The binder covers a patch of a rhodanese-related sulfurtransferase from Cyanophyceae where a glycine-rich loop leads into a helix, flanked by acidic, basic and hydrophobic side chains. All structures and outcomes here are computational predictions rather than measurements, and real binding may differ.

Target sequence: MINGSRSGHMSLLHGSDFLQKAAAARLQIREVDAKGVKHLIADGATVIDVREAEEFEAGHIPGAINVRSSILSQQAPRILKDQAHSLVVVCAGGNRSAIAALELQALGYTAVASLQAGLRDWPDALVRPVAAGC

The starting design, an 89-residue minibinder: SSYRKLTDKEADEVEELAYKAIEKGDYRKAAEILIEKGGDKEGKQAFRLARRLSKQLAKIMSKEKAEDIFDELAQSLSDVLDEIRRANQ

The predicted pose of the binder on its target:
């Protein structure tokens, strides 16, 4: 038992470098909930899914573009040429996408939002590519 | 990608090993365990195991904390996979 225990895992409660970086990023970016993402999509936003390809293949928002977070800053100038275009960044829990949204802002993208709670609570059906072996 | 799917018993054993590393704060070691025991270099089973572990953890801690653990583990898996990709270039 780690919650509320005297011997509770304080290191888990204080977070790792990754979670601390994500928390700092959340203070500097726009976050939206799932309704906000749907509104942005309806207005023409591009959804950028920064999960690994294996996560994306297991289910993603229809029409999303997958660019894993470790190569996003490198790839963005090539694939996201209009820095004023509306973007929504998503991942599983919102932490990777918050960091990614801050990175895109630092590169000059002016209309970036991050899905606050990630895809874990996405209300609609996710799509998958055609399964290997069909 | 192609891999042998672990039985539930095998998955439980691998997840226990990974969680012991997480309890020590060693998410990198946990990721290495999941990739090695998952048996595919592309990490597909490793991500399935990480998600399965997170669902089990949500039964004994808050859903939010279990998802934070998943996110940290997923980042560590990505780091290990990036190293594998670089080594194969």
């Amino acid at each position: 038992m780690i919650n509320g225990s005297r011997s509770g895992h304080m290191s888990l409660l204080h977070g790792s470098d990754f979670l601390q970086k994500a928390a700092a990023a959340r203070l500097q970016i726009r976050e939206v909930d799932a309704k906000g993402v749907k509104h942005l999509i309806a207005d023409g936003a591009t959804v950028i899914d920064v999960r690994e390809a294996e996560e994306f293949e297991a289910g993603h928002i229809p029409g999303a573009i997958n660019v894993r977070s470790s190569i996003l800053s490198q790839q963005a100038p090539r694939i996201l040429k209009d820095q004023a275009h509306s973007l929504v960044v998503v991942c599983a829990g919102g932490n990777r996408s918050a960091i990614a949204a801050l990175e895109l802002q630092a590169l000059g993208y002016t209309a970036v939002a991050s899905l606050q709670a990630g895809l874990r609570d996405w209300p609609d059906a996710l799509v998958r590519p055609v399964a290997a072996g069909c | 990608s192609s891999y042998r799917k672990l039985t539930d018993k095998e998955a439980d054993e691998v997840e226990e090993l990974a969680y012991k590393a997480i309890e020590k704060g060693d998410y990198r070691k946990a990721a290495e365990i999941l990739i090695e025991k998952g048996g595919d270099k592309e990490g597909k089973q490793a991500f399935r195991l990480a998600r399965r572990l997170s669902k089990q953890l949500a039964k004994i801690m808050s859903k939010e904390k279990a998802e934070d653990i998943f996110d940290e583990l997923a980042q560590s898996l990505s780091d290990v996979l990036d190293e594998i990709r670089r080594a194969n270039q």

The binder lays its fourth helix across the patch, with help from its third. Each design makes one swap in the parent, the best design so far.

## Design 1: position 85

Arg85, on the binder's fourth helix, forms a salt bridge with the target's Glu52 and rests against its Arg68. What does alanine in place of Arg85 do?

Result: Predicted affinity falls sharply, and no reliable pose emerges. Losing the salt bridge probably outweighs any relief from separating two positive charges.

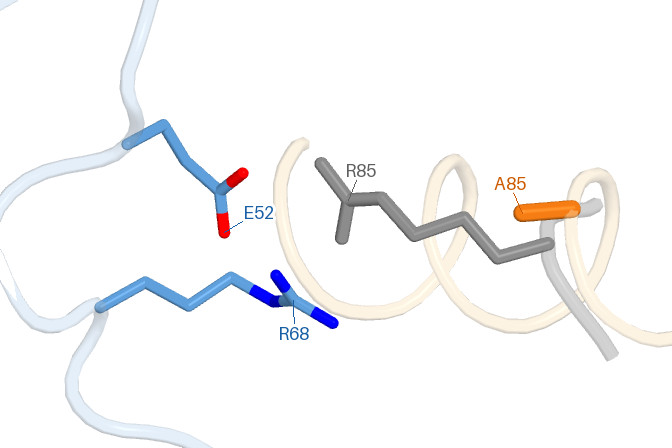
Alanine (orange) in place of Arg85 (gray), overlaid on the parent's pose, with target Glu52 and Arg68 in blue. These views use one predicted model apiece and draw its polar contacts as dashes; the text follows the consensus of the predictions, so the two can differ.

## Design 2: position 64

The binder's Glu64, also on the fourth helix, only grazes the target's Arg120. How does arginine in place of Glu64 fare?

Result: Predicted binding is improved, and this design becomes the parent. Arg64 sits near the target's like-charged Arg26 and Arg120, so these contacts do not explain the gain.

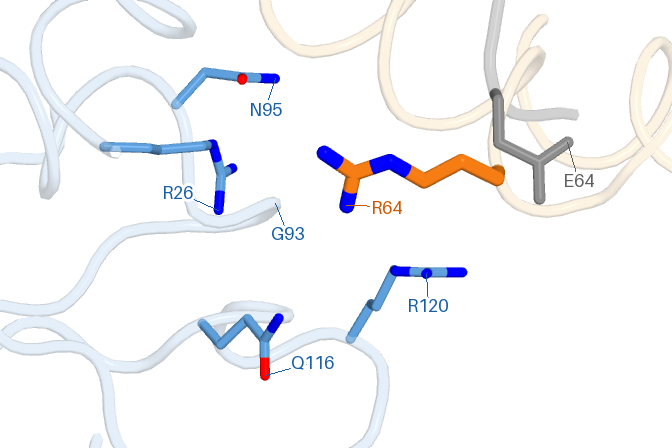
Arginine in place of Glu64, with target Arg26, Gly93 and Arg120.

## Design 3: position 85

Can lysine in place of Arg85 take over the salt bridge to the target's Glu52?

Result: This is a far poorer predicted binder, with no dependable pose. Charge alone seems insufficient without arginine's reach and its broad, hydrogen-bonding tip.

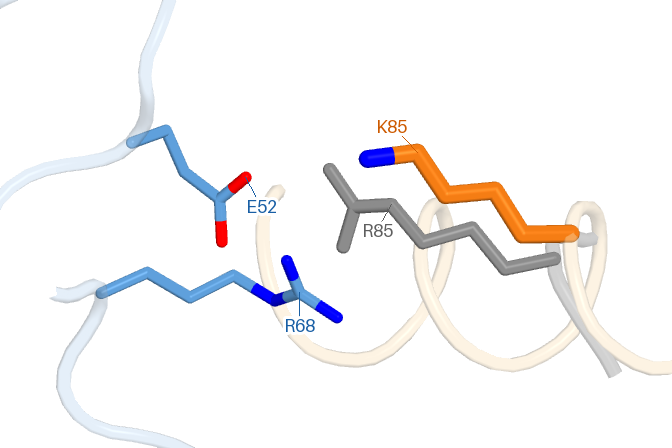
Lysine in place of Arg85, overlaid on the parent's pose, with target Glu52 and Arg68.

## Design 4: position 71

Midway along the fourth helix, Asp71 hydrogen-bonds to the target's Asn95 and Gly93 backbone. What happens with histidine in place of Asp71?

Result: Predicted binding is greatly reduced, and the binder's placement becomes uncertain. A bulky, mostly neutral ring probably cannot reproduce the carboxylate's bonds.

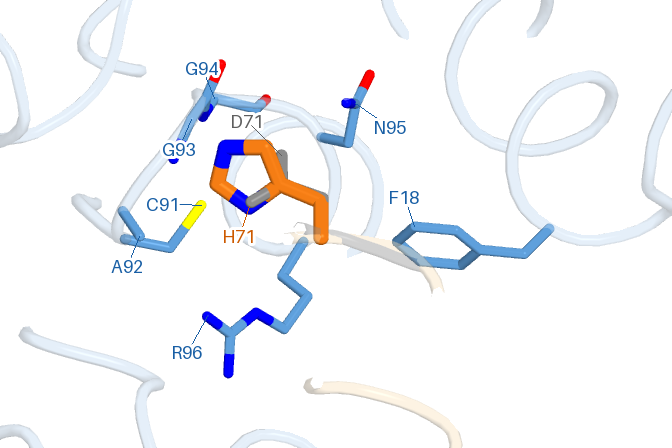
Histidine in place of Asp71, overlaid on the parent's pose, with target Gly93 and Asn95.

## Design 5: position 82

Asp82, on the fourth helix, makes a salt bridge with the target's Arg68 and a hydrogen bond with its Ser70, but lies near its acidic Glu52. What about valine in place of Asp82?

Result: The swap is expected to reduce affinity greatly. No clear pose remains, likely because valine can make neither polar bond.

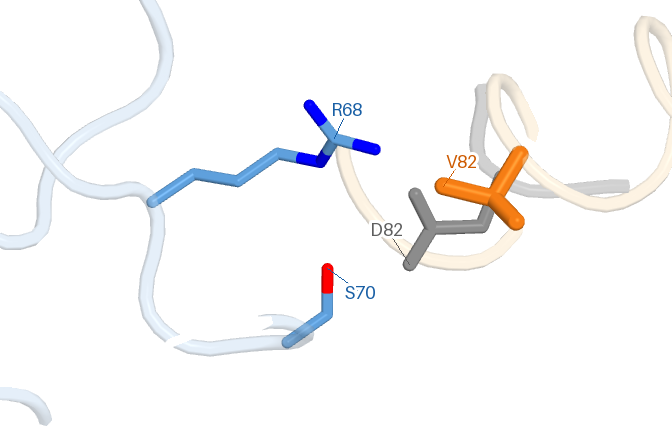
Valine in place of Asp82, overlaid on the parent's pose, with target Arg68 and Ser70.

## Design 6: position 71

Does leucine in place of Asp71 suit the spot where aspartate bonds to the target's Gly93 and Asn95?

Result: Predicted affinity drops steeply, leaving no trustworthy pose. Leucine branches like aspartate but presumably leaves the target's polar groups without a partner.

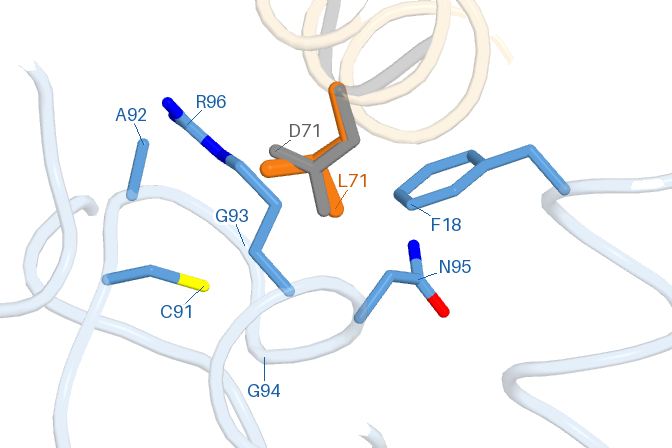
Leucine in place of Asp71, overlaid on the parent's pose, with target Gly93 and Asn95.

## Design 7: position 82

Threonine in place of Asp82 puts a hydroxyl where a carboxylate engages the target's Arg68 and Ser70. How does it compare?

Result: Predicted binding is much reduced, and the pose is in doubt. Together with valine, this suggests a need for the negative charge, although both replacements also suit helices poorly.

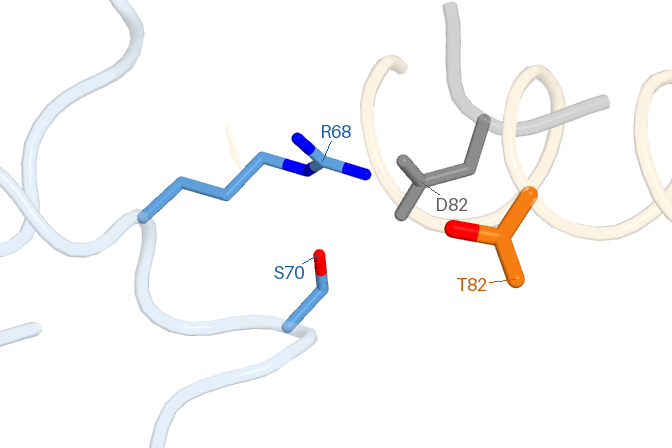
Threonine in place of Asp82, with target Arg68 and Ser70.

## Design 8: position 67

Glu67, on the fourth helix, leans on the target's Arg120. What follows from methionine in place of Glu67?

Result: Predicted affinity rises, and the swap joins Arg64 in the parent. Met67 touches the target's Gly93 as well as Arg120, while the binder's Asp71 gains a hydrogen bond to the target's Gly94 backbone and a salt bridge with its Arg96. The flexible, nonpolar chain may seat the helix more snugly against the loop.

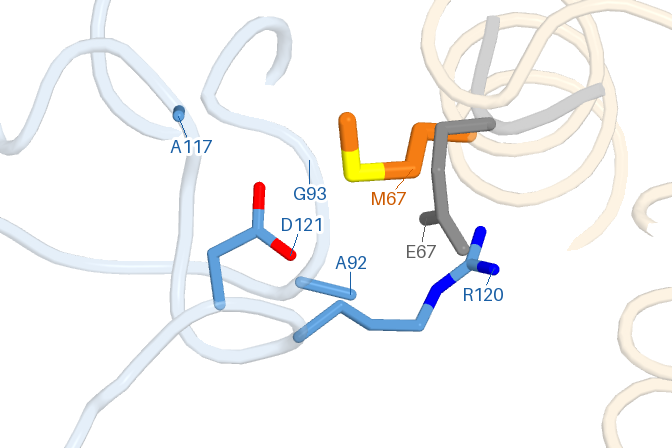
Methionine in place of Glu67, with target Ala92, Gly93 and Arg120.

## Design 9: position 75

Gln75, on the fourth helix, lies against the target's Phe18. What does asparagine in place of Gln75 change?

Result: The design is a much poorer predicted binder and has no settled pose. Being one carbon shorter, asparagine may not reach the ring as well.

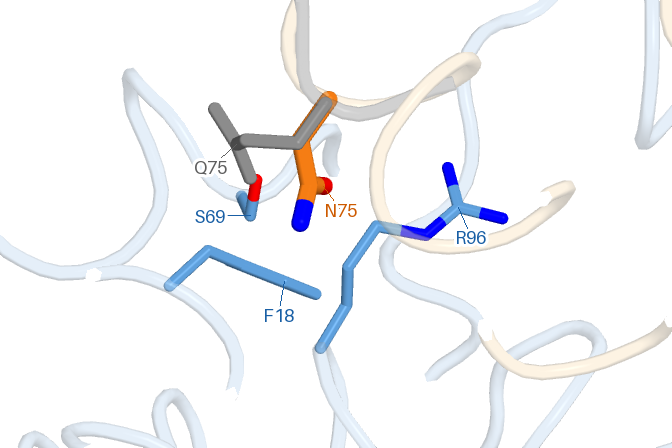
Asparagine in place of Gln75, overlaid on the parent's pose, with target Phe18, Ser69 and Arg96.

## Design 10: position 47

From the third helix, Phe47 presses against the target's Glu52 and Glu55. Would these acids prefer arginine in place of Phe47?

Result: Predicted affinity falls a long way, with no convincing pose. The ring's flat packing surface seems to matter more than a complementary charge.

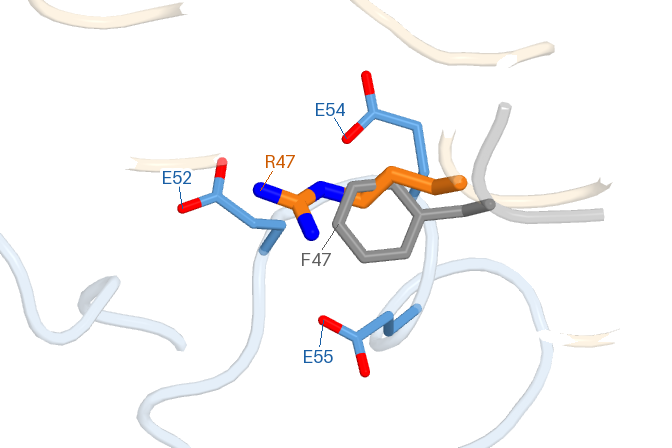
Arginine in place of Phe47, with target Glu52, Glu54 and Glu55.

## Design 11: position 75

Leucine in place of Gln75 offers the target's Phe18 a hydrophobic neighbour instead of a polar one. What is the effect?

Result: Predicted binding is strongly reduced. Leu75 still meets Phe18, but the binder's Asp82 loses its bond to target Ser70, and Arg85 no longer rests on target Arg68. Glutamine may help align this end of the helix.

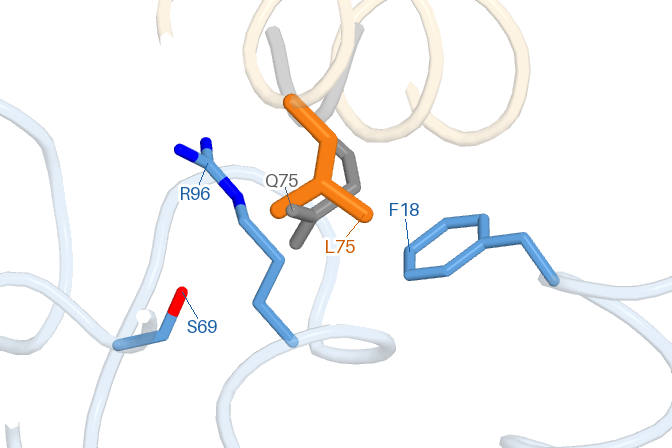
Leucine in place of Gln75, with target Phe18, Ser69 and Arg96.

## Design 12: position 51

Arg51, on the third helix, just brushes the target's Glu54, Glu55 and Ala58. Does histidine in place of Arg51 matter?

Result: A large loss of affinity is expected. His51 makes no lasting contact, the binder shifts, and its Asp68 leaves the target's Leu19. Arginine may supply a longer-range attraction to the acidic patch.

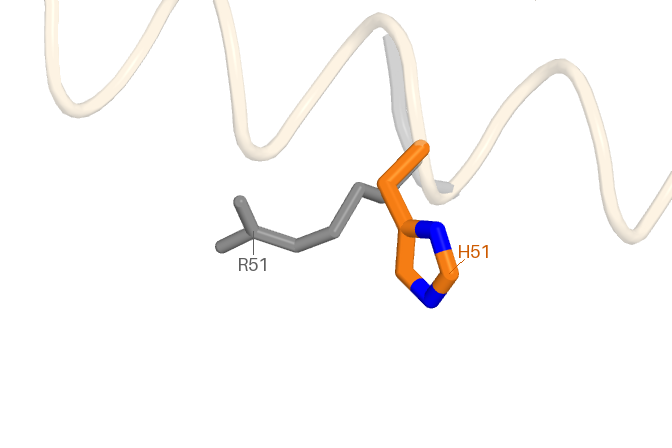
Histidine in place of Arg51, with the parent overlaid on the new pose and no target residue near enough to show.

## Design 13: position 51

Valine in place of Arg51 puts a small nonpolar group where arginine skims the same acidic patch. How does the binder respond?

Result: Predicted affinity plunges. The binder adopts a different pose, with Val51 against the target's Ala23, Arg26 and Leu27. This too suggests that arginine helps orient it.

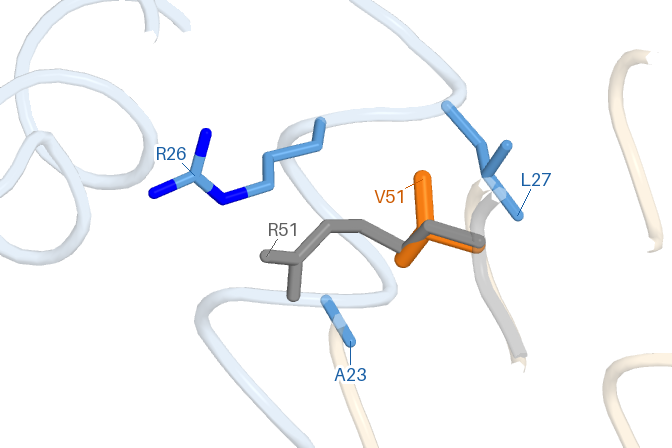
Valine in place of Arg51, with the parent overlaid on the new pose, beside target Ala23, Arg26 and Leu27.

## Design 14: position 71

The binder's Asp71 now hydrogen-bonds to the target's backbone from Gly93 to Asn95 and to the Asn95 side chain, pairs with Arg96 and touches Phe18. Can asparagine in place of Asp71 do the same?

Result: Predicted binding is severely reduced, and no firm pose appears. Asparagine is nearly the same size, which points to the charged carboxylate as the key feature.

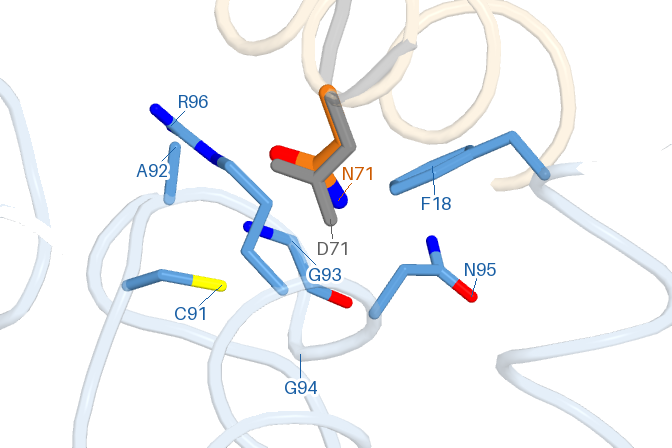
Asparagine in place of Asp71, overlaid on the parent's pose, with target Gly93, Gly94, Asn95 and Arg96.

## Design 15: position 71

With Met67 in the parent, how does leucine in place of Asp71 fare against the target's loop and Phe18?

Result: It is again a far poorer predicted binder, without a reliable pose. Hydrophobic contact apparently cannot replace the polar network.

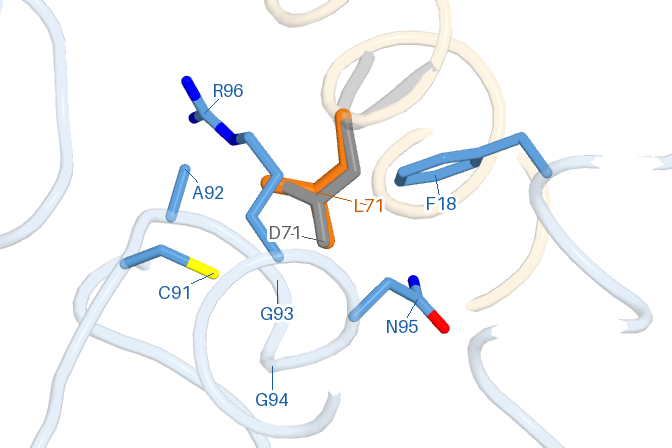
Leucine in place of Asp71, overlaid on the parent's pose, with target Phe18, Asn95 and Arg96.

## Design 16: position 70

Phe70, on the fourth helix, sits against the target's Ala92. What comes of alanine in place of Phe70?

Result: Predicted affinity falls heavily, and the pose becomes unclear. Removing the ring probably leaves a gap beside the loop.

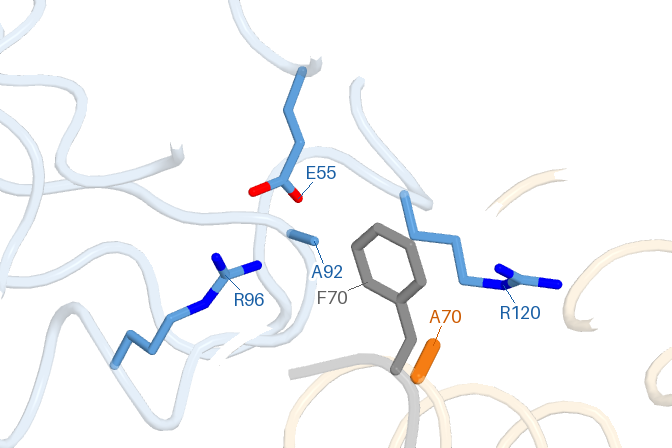
Alanine in place of Phe70, with target Glu55 and Ala92.

## Design 17: position 72

Glu72, on the fourth helix, hydrogen-bonds to the target's Ser16 and touches its Phe18. How does arginine in place of Glu72 do?

Result: The swap is expected to reduce affinity markedly, and the binder cannot be placed with certainty. Arginine donates hydrogen bonds where glutamate accepts them, and may also be too long here.

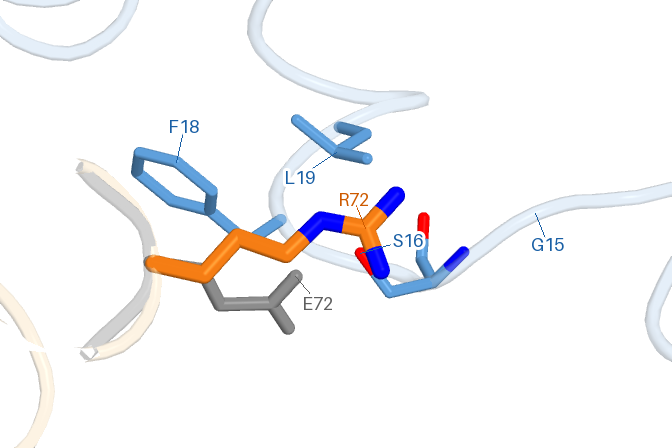
Arginine in place of Glu72, overlaid on the parent's pose, with target Ser16 and Phe18.

## Design 18: position 70

Tyrosine in place of Phe70 adds a hydroxyl to the ring that touches the target's Ala92. What does that do?

Result: This is a better predicted binder, and it becomes the parent. Tyr70 keeps the Ala92 contact and also lies against the target's Glu55, forming a hydrogen bond that likely explains the gain.

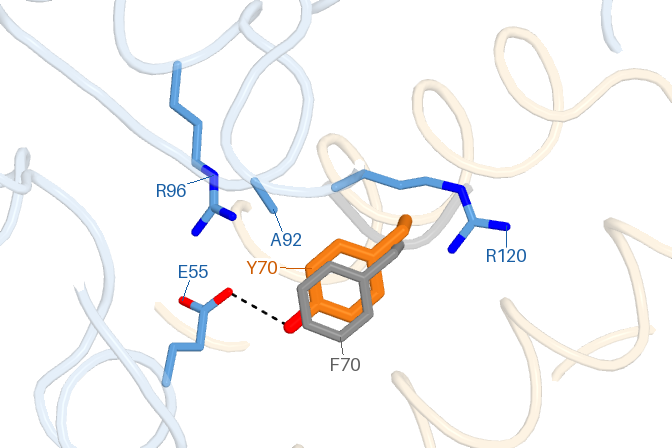
Tyrosine in place of Phe70, with target Glu55 and Ala92.

## Design 19: position 71

Beside Tyr70, the binder's Asp71 still bonds to the target's loop, Asn95 and Arg96. What does histidine in place of Asp71 do in this setting?

Result: Predicted binding is again greatly reduced, with no dependable pose. The neighbouring tyrosine does not seem to compensate for the missing carboxylate.

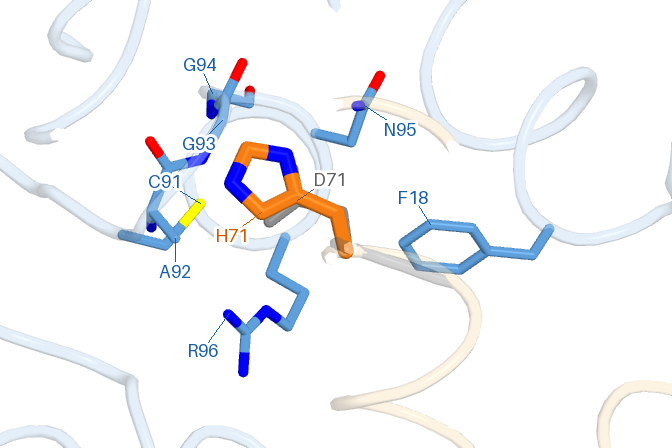
Histidine in place of Asp71, overlaid on the parent's pose, with target Gly93, Asn95 and Arg96.

## What the predictions favor

Design 18, carrying Arg64, Met67 and Tyr70, is the best overall and a far better predicted binder than the start, with a confidently modelled interface.

Its sequence: SSYRKLTDKEADEVEELAYKAIEKGDYRKAAEILIEKGGDKEGKQAFRLARRLSKQLAKIMSKRKAMDIYDELAQSLSDVLDEIRRANQ

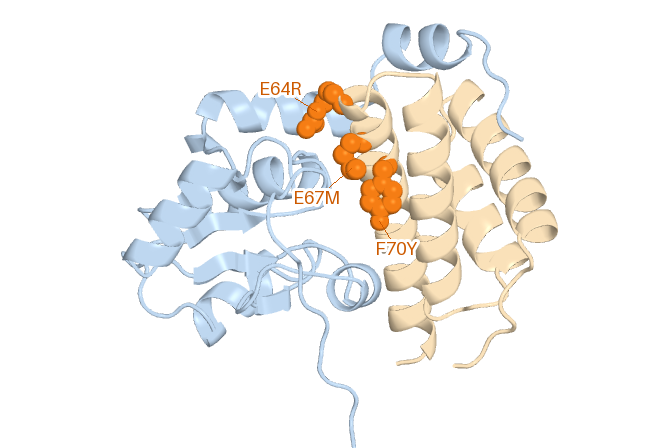
The final complex, with the target pale blue, the binder pale orange and the side chains that differ from the start as orange spheres.

At the centre of the interface, the predictions favor aspartate at binder position 71, where it meets the target's backbone from Gly93 to Asn95 and pairs with Arg96. Beside it, they favor methionine at 67 to cover the loop and an aromatic ring at 70, preferably tyrosine, which bonds to the target's Glu55.

Along the same helix, the preferred binder residues are Glu72 for the target's Ser16, Gln75 for its Phe18, Asp82 for its Arg68 and Ser70, and Arg85 for its Glu52. Arginine also outranks glutamate at 64. It reaches the target's Gly93 backbone in the final model, though the reason for its advantage remains uncertain. On the third helix, Phe47 and Arg51 are favored opposite the acidic patch.

The predictions argue against neutralizing the binder's acids at 71 and 82, reversing the charge at 72, removing the rings at 47 and 70, or replacing Arg51 just because its contacts look slight. Even close substitutes, such as lysine at 85 or asparagine at 71 or 75, are expected to cost much affinity.